Reshaping a nanobody against the terminase small subunit

The surface this nanobody covers on the terminase small subunit runs along a helix, where an exposed isoleucine sits among lysines and acidic side chains, and extends onto a loop bearing a methionine and a cysteine. The structures and binding effects described here are computed, not measured, however plausible they look.

Target sequence: MAKAEKTRCSNQWTEARYNSFIKSGIRSLTRKWKPMFDALKEAQTERKINPKTGKLAMHYKCAMCGNDSPLKEVAVDHINPIVPVDHEASWDEIIERALVEVDGFQVLCKEPCHKIKTKEENDARREFKKSRDS

Starting nanobody: QVQLVETGGGLVQAGGSLRLSCAASGNIDSPGISGWFRQAPGKQRELVAAITSAGSEDYADSVKGRFTISRDNTKGSVYLQMNSLKPEDTAVYYCAAWVISPRNGFPLYWGRGTQVTVSS

Predicted starting complex, target first:
Amino acid sequence: MAKAEKTRCSNQWTEARYNSFIKSGIRSLTRKWKPMFDALKEAQTERKINPKTGKLAMHYKCAMCGNDSPLKEVAVDHINPIVPVDHEASWDEIIERALVEVDGFQVLCKEPCHKIKTKEENDARREFKKSRDS
Amino acid sequence: QVQLVETGGGLVQAGGSLRLSCAASGNIDSPGISGWFRQAPGKQRELVAAITSAGSEDYADSVKGRFTISRDNTKGSVYLQMNSLKPEDTAVYYCAAWVISPRNGFPLYWGRGTQVTVSS
Repeated sequence: MAKAEKTRCSNQWTEARYNSFIKSGIRSLTRKWKPMFDALKEAQTERKINPKTGKLAMHYKCAMCGNDSPLKEVAVDHINPIVPVDHEASWDEIIERALVEVDGFQVLCKEPCHKIKTKEENDARREFKKSRDS
Repeated sequence: QVQLVETGGGLVQAGGSLRLSCAASGNIDSPGISGWFRQAPGKQRELVAAITSAGSEDYADSVKGRFTISRDNTKGSVYLQMNSLKPEDTAVYYCAAWVISPRNGFPLYWGRGTQVTVSS
């Protein structure tokens, strides 16, 4: 039950907090990454009435269910999550997983498909951490 | 490679029950998400139920309390128990699986579908 040492950021942060800070920064970079926008463009279907707003909007095809949805109802998803679910990763690996080309992304509807994939990834990480710590 | 095969569809009266089964015809590296989708004529495909590798379940609102998803990890089979069936449940039901693959992400496999028809 030893406390985690605070050895980073003028002894204010644990290693875990330092790592989380970096991972957040890397994820932030992906929002400006052209292949993410290319993946979204490739998922376009047609402009049609958004049933929630009554207005014409571009729709995007979900890679899991095949339905299309307007922009605010889709997410551009890393097919392989930035943080692996089944092993510890170096920073080089995390960067390579984050900044993939267009074929490493897919577009998913936020509900239900992106939510379900995220749930599986979180469950898998939890199981990995349990097996690692035993 | 991997083929998913659904069984258990058919014709049933409203209020009745059916149990759908889904089996894989091949090797699966590591089971991930398994789920059931359905598509009625003229409608978009919708998720009915999903189960994660850890056993967490998710259901469409329209089937909560009536349908139950389960998985036999020993056999690699996925099931959908459908109770209190309504004519609105009439659709082709598809089994789907997302397999965890360190090299290839989450490959998605689909079954060919099985017809479920609920008569009033």

Numbering is sequential along each chain and follows no antibody scheme. At the start, the binder's CDR1 and CDR2 lie against target Ile116, Lys119, Glu120 and Asp123 on the helix. CDR3 spans the helix and the target loop at Met64, while the framework reaches target Cys65, Asn67 and Pro112. Each step alters the best design so far, called the parent sequence, and is compared with it.

The first step pairs S53P with A54S in CDR2, and this variant of the parent sequence is predicted to be a weaker binder. The binder's Ser53 hydrogen-bonds to target Glu120 through both backbone and side chain, whereas proline, with no amide hydrogen or hydroxyl, only rests against it. The new Ser54 bonds to that glutamate, but binder Thr52 loses its bond to target Asp123. Neither change is kept, and their effects cannot be separated.

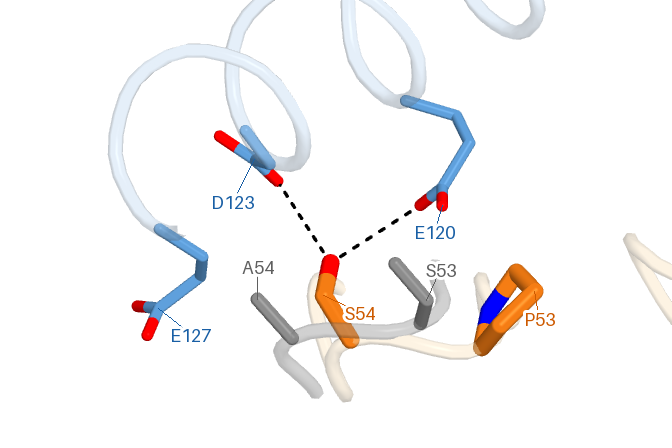
S53P and A54S near target Glu120, Asp123 and Glu127, with old side chains in gray, new ones in orange and target residues in blue. Only one of the repeated predictions is pictured each time, with dashes for its possible hydrogen bonds; some don't hold up in repeat predictions, and the text doesn't count them.

G32K, in CDR1, is expected to make the nanobody a tighter binder. Glycine hardly reaches target Glu120, while lysine lies against it. No salt bridge appears, but a positive charge beside this acid is plausibly favorable. Although binder Ser53 loses its hydrogen bonds to the same glutamate, Lys32 joins the parent sequence.

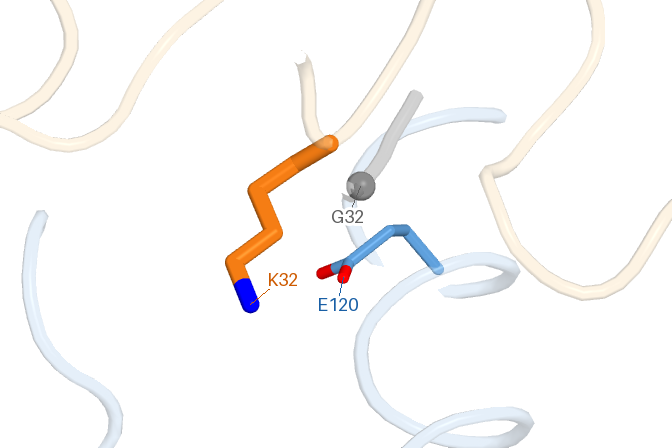
G32K beside target Glu120.

The bottom line on I100R with P107N, both in CDR3, is improved predicted binding. The binder's Ile100 has no lasting contact with the target, but arginine forms a salt bridge to target Glu120. Position 107 makes no consistent contact as either residue, so the arginine is the likelier cause, though it is not tested alone. Binder Thr52 also settles against target Ile116, and binder Asp58 against target Lys115. Both changes carry forward.

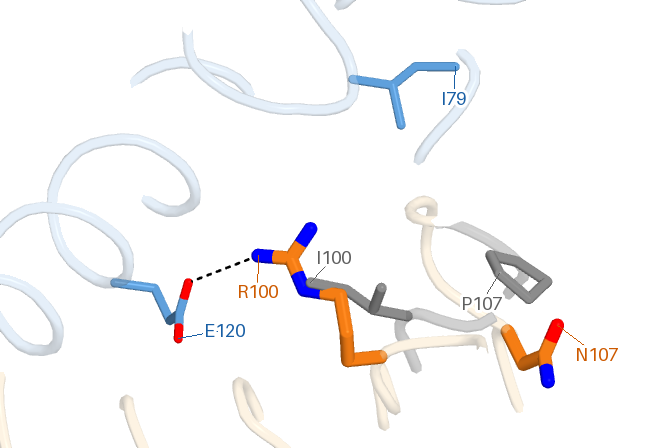
I100R and P107N with target Ile79 and Glu120.

As a variant of this parent sequence, I33F is computed to be a much weaker binder. In CDR1, isoleucine and phenylalanine both touch target Ile116 and Glu120. With the ring present, however, binder Thr52 leaves target Ile116 and binder Asp58 loses its salt bridge to target Lys115. The extra bulk may disturb the seating of neighboring CDR2.

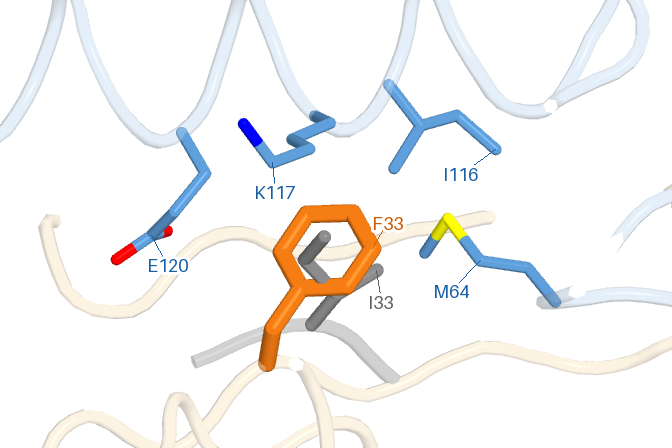
I33F among target Met64, Ile116, Lys117 and Glu120.

K32H together with W98I is predicted to make the binder far looser. Histidine still meets target Glu120 but is mostly uncharged at neutral pH. In CDR3, Trp98 both leans on target Met64 and hydrogen-bonds to its backbone, and isoleucine preserves only the packing. Either loss could matter, and the pair is dropped.

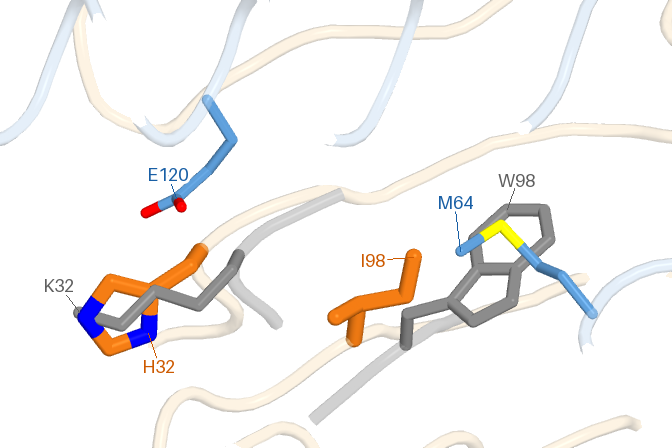
K32H and W98I with target Met64 and Glu120.

For F106V, the bottom line is poorer predicted binding. The binder's Phe106, in CDR3, lies across target Met64 and Lys117, linking loop and helix. Valine merely grazes target Ile79 and Gln106, and is probably too short to fill the space the ring occupies.

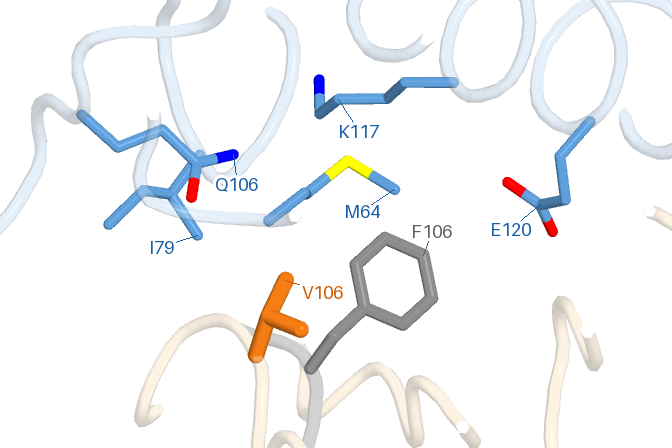
F106V among target Met64, Ile79, Gln106, Lys117 and Glu120.

The A54V variant is modelled as a weaker binder than the parent sequence. Both side chains sit against target Asp123, but with valine, nearby binder Thr52 comes away from target Ile116 and Lys119. A branched hydrophobic group has little to offer an aspartate and may nudge CDR2 out of position.

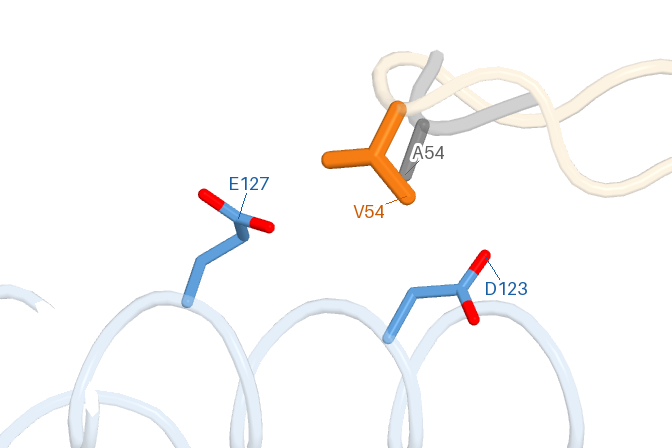
A54V near target Asp123 and Glu127.

F106W is expected to leave the binder neither appreciably tighter nor looser. Tryptophan gives up phenylalanine's packing and only brushes target Gln106, Lys117 and Glu120. Meanwhile, binder Arg100 trades its salt bridge for a hydrogen bond to target Asn80, and binder Trp110 meets target Cys65. The gains and losses may cancel, and the parent sequence keeps Phe106.

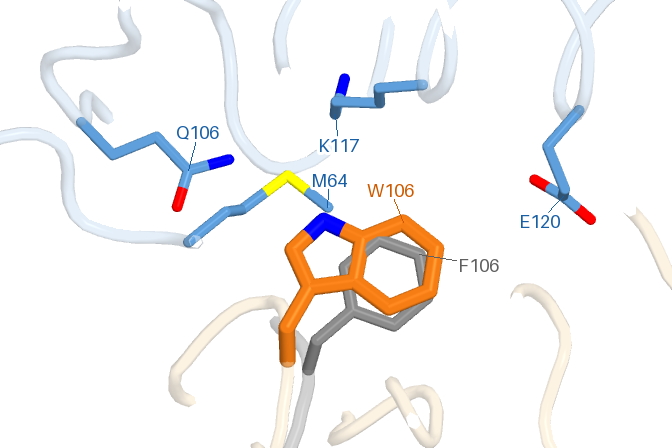
F106W among target Met64, Gln106, Lys117 and Glu120.

K32I comes down to poorer predicted binding. Isoleucine contacts target Glu120 as lysine does, but brings no complementary charge, which suggests that touching the glutamate is not enough. Binder Thr52 also loses packing on the helix, and binder Trp98 loses its hydrogen bond to target Met64.

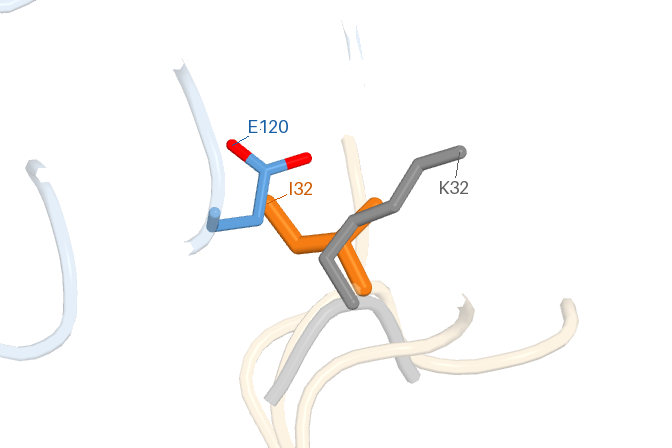
K32I beside target Glu120.

With A50I in CDR2 and F106S in CDR3, the nanobody is predicted to be a much weaker binder. Position 50 stays on target Ile116, while serine at 106 has no stable contact to replace those of the ring. The whole pose shifts, and binder Glu57 loses a backbone hydrogen bond to target Lys119. Crowding at one site, a gap at the other, or both could be responsible.

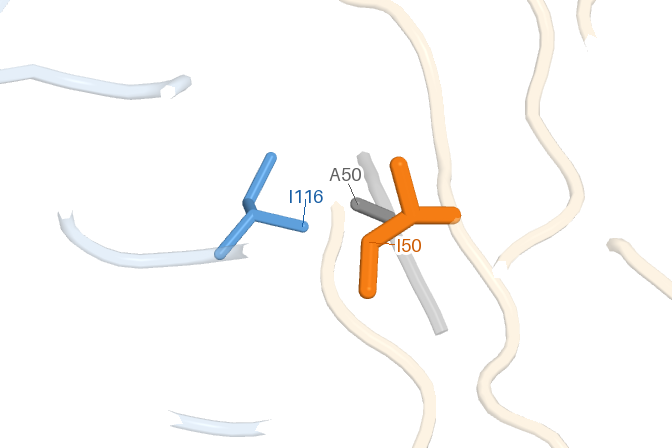
A50I beside target Ile116.

K32L is computed to make the binder looser than the parent sequence. Leucine keeps the contact with target Glu120, and binder Ser53 regains its hydrogen bonds there, but binder Arg100 loses its salt bridge. As with isoleucine, a hydrocarbon side chain seems a poor substitute for lysine next to this acid.

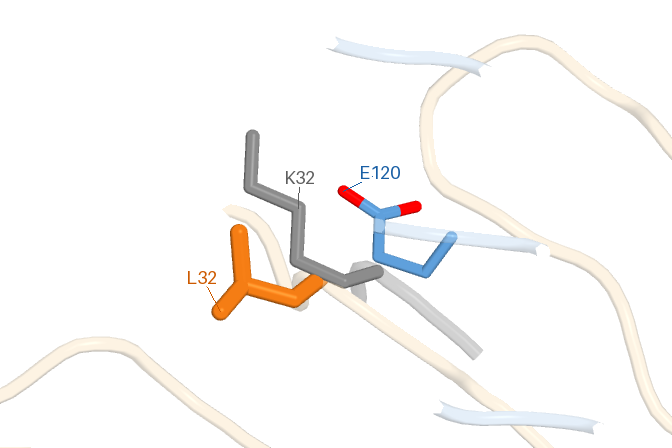
K32L beside target Glu120.

The net result of I33V with F106T is poorer predicted binding. Valine at 33 retains isoleucine's contacts with target Ile116 and Glu120, whereas threonine at 106 loses hold of target Met64 and Lys117. Removal of the ring is the natural suspect, given F106V, but a cost from the smaller Val33 cannot be excluded.

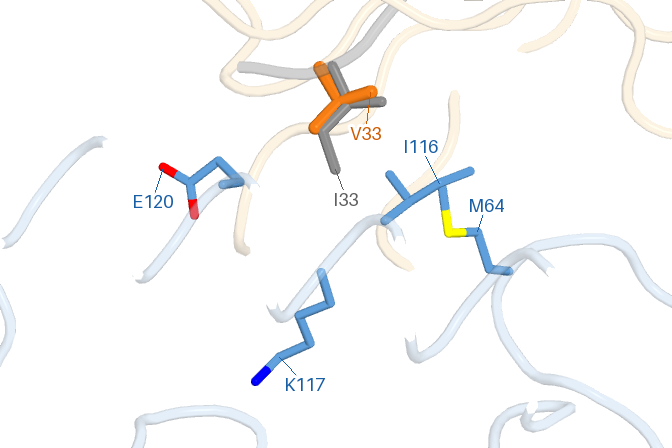
I33V among target Met64, Ile116, Lys117 and Glu120.

As a variant of the parent sequence, N104Q is predicted to be about as effective a binder. In CDR3, Asn104 rests on target Asn80, while the longer glutamine only skims target Ile79. That loop contact apparently contributes little here, and the asparagine stays.

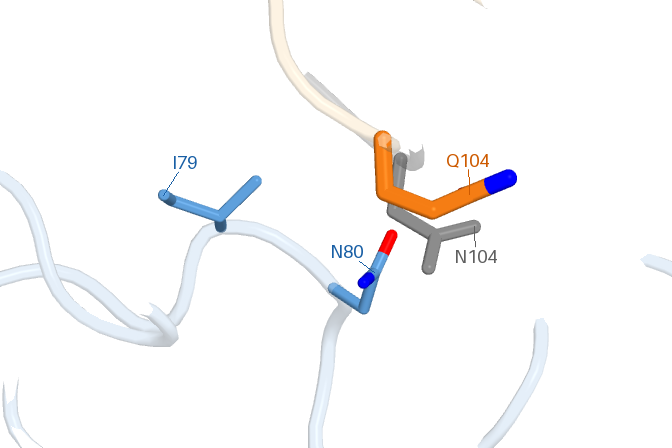
N104Q near target Ile79 and Asn80.

L108M, also in CDR3, is expected to make the binder neither noticeably tighter nor looser. Leucine is only just in reach of target Met64, and methionine sits more fully against it. The added hydrophobic contact brings no evident benefit, so it is not adopted.

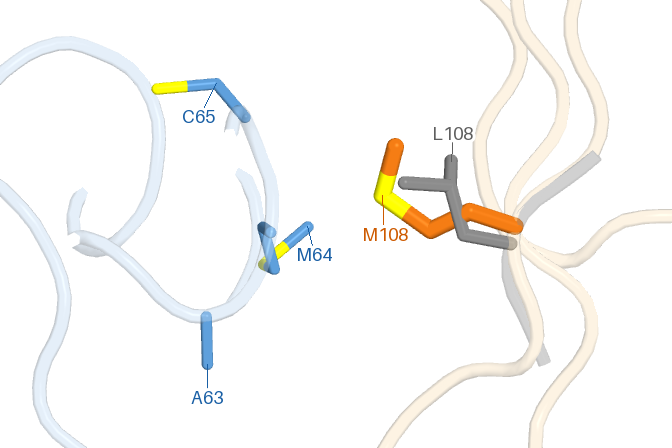
L108M beside target Ala63, Met64 and Cys65.

The bottom line on S56D is far poorer predicted binding. In CDR2, Ser56 hydrogen-bonds to target Asp123, and aspartate replaces that bond with two negative charges close together. It does form a salt bridge to target Arg126, but the repulsion and the lost bond appear to outweigh this.

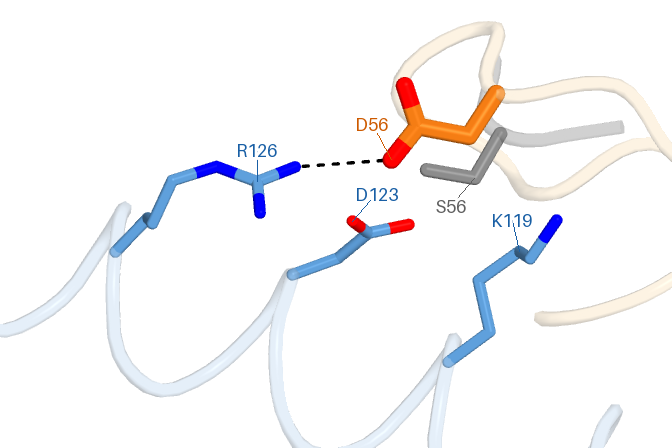
S56D among target Lys119, Asp123 and Arg126.

The I33A variant is modelled as a much weaker binder. Where isoleucine covers target Ile116 and Glu120, alanine scarcely reaches the former. Neighboring contacts rearrange, with binder Trp98 meeting target Ile116 and losing its bond to target Met64. Taken with I33F, this suggests a site with narrow limits on side-chain size.

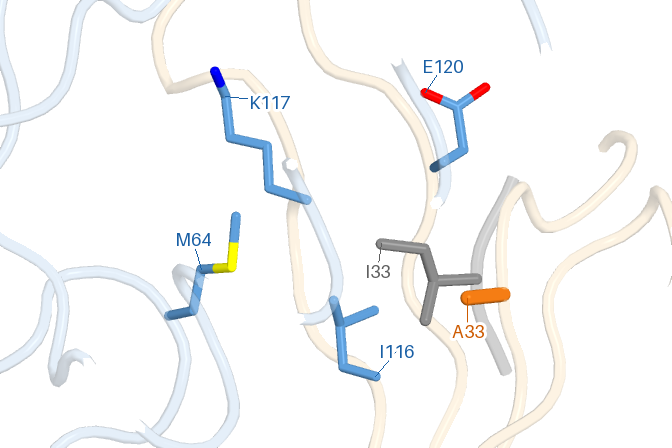
I33A among target Met64, Ile116, Lys117 and Glu120.

L108I is predicted to leave the binder about as tight as the parent sequence. Like methionine, isoleucine makes fuller contact with target Met64 than leucine does, although here binder Arg100 also comes near the like charge of target Lys117. The position seems tolerant of similar hydrophobic residues, and leucine remains.

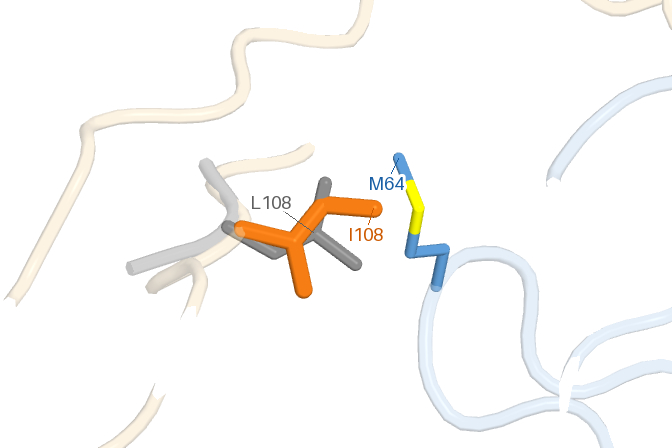
L108I beside target Met64.

For D58F, in CDR2, the upshot is improved predicted binding. The binder's Asp58 forms salt bridges with target Lys115 and Lys119. Phenylalanine gives these up to lie on target Ile116 and Lys119, while binder Ala50 and Thr52 withdraw from that patch. Exposed salt bridges often yield little because water competes for the charges, so covering the isoleucine and the lysine's hydrocarbon stem may be worth more. Farther away, binder Arg103 gains a salt bridge to target Glu96 and binder Arg100 meets target Val85, which may also contribute. The change is kept.

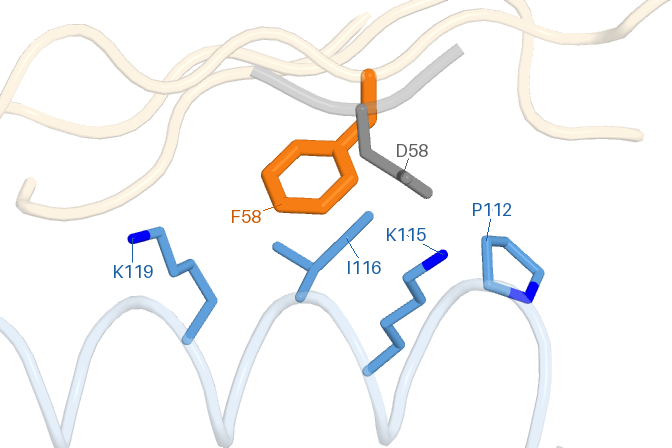
D58F among target Pro112, Lys115, Ile116 and Lys119.

The best design overall carries G32K, D58F, I100R and P107N. It is predicted to bind far better than the starting nanobody, and its interface is modelled with confidence.

Final sequence: QVQLVETGGGLVQAGGSLRLSCAASGNIDSPKISGWFRQAPGKQRELVAAITSAGSEFYADSVKGRFTISRDNTKGSVYLQMNSLKPEDTAVYYCAAWVRSPRNGFNLYWGRGTQVTVSS

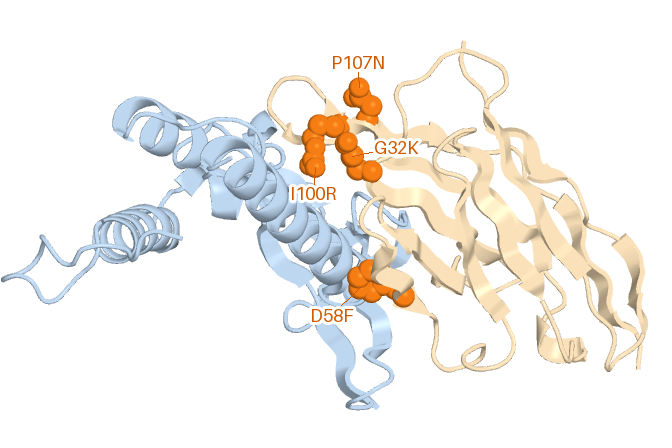
The whole final complex, with the target in pale blue, the binder in pale orange and side chains that differ from the start as orange spheres.

Against this target, the predictions favor well-fitted hydrophobic cover over target Ile116 and positive charge around target Glu120. On the binder, that means a medium aliphatic residue such as isoleucine at 33, phenylalanine at 58, lysine at 32 and probably arginine at 100. They also favor an aromatic ring at binder position 106, near target Lys117. Tryptophan at 98 is worth retaining against target Met64, although its contribution is never isolated. Binder positions 104 and 108 accept conservative substitutions with little predicted effect.

The predictions argue against making binder position 33 much larger or smaller, putting an aliphatic residue at 32, or trimming 106 to a small side chain. Where CDR2 passes target Asp123, they prefer small residues, alanine at 54 and serine at 56, so avoid added bulk at the first and especially a negative charge at the second.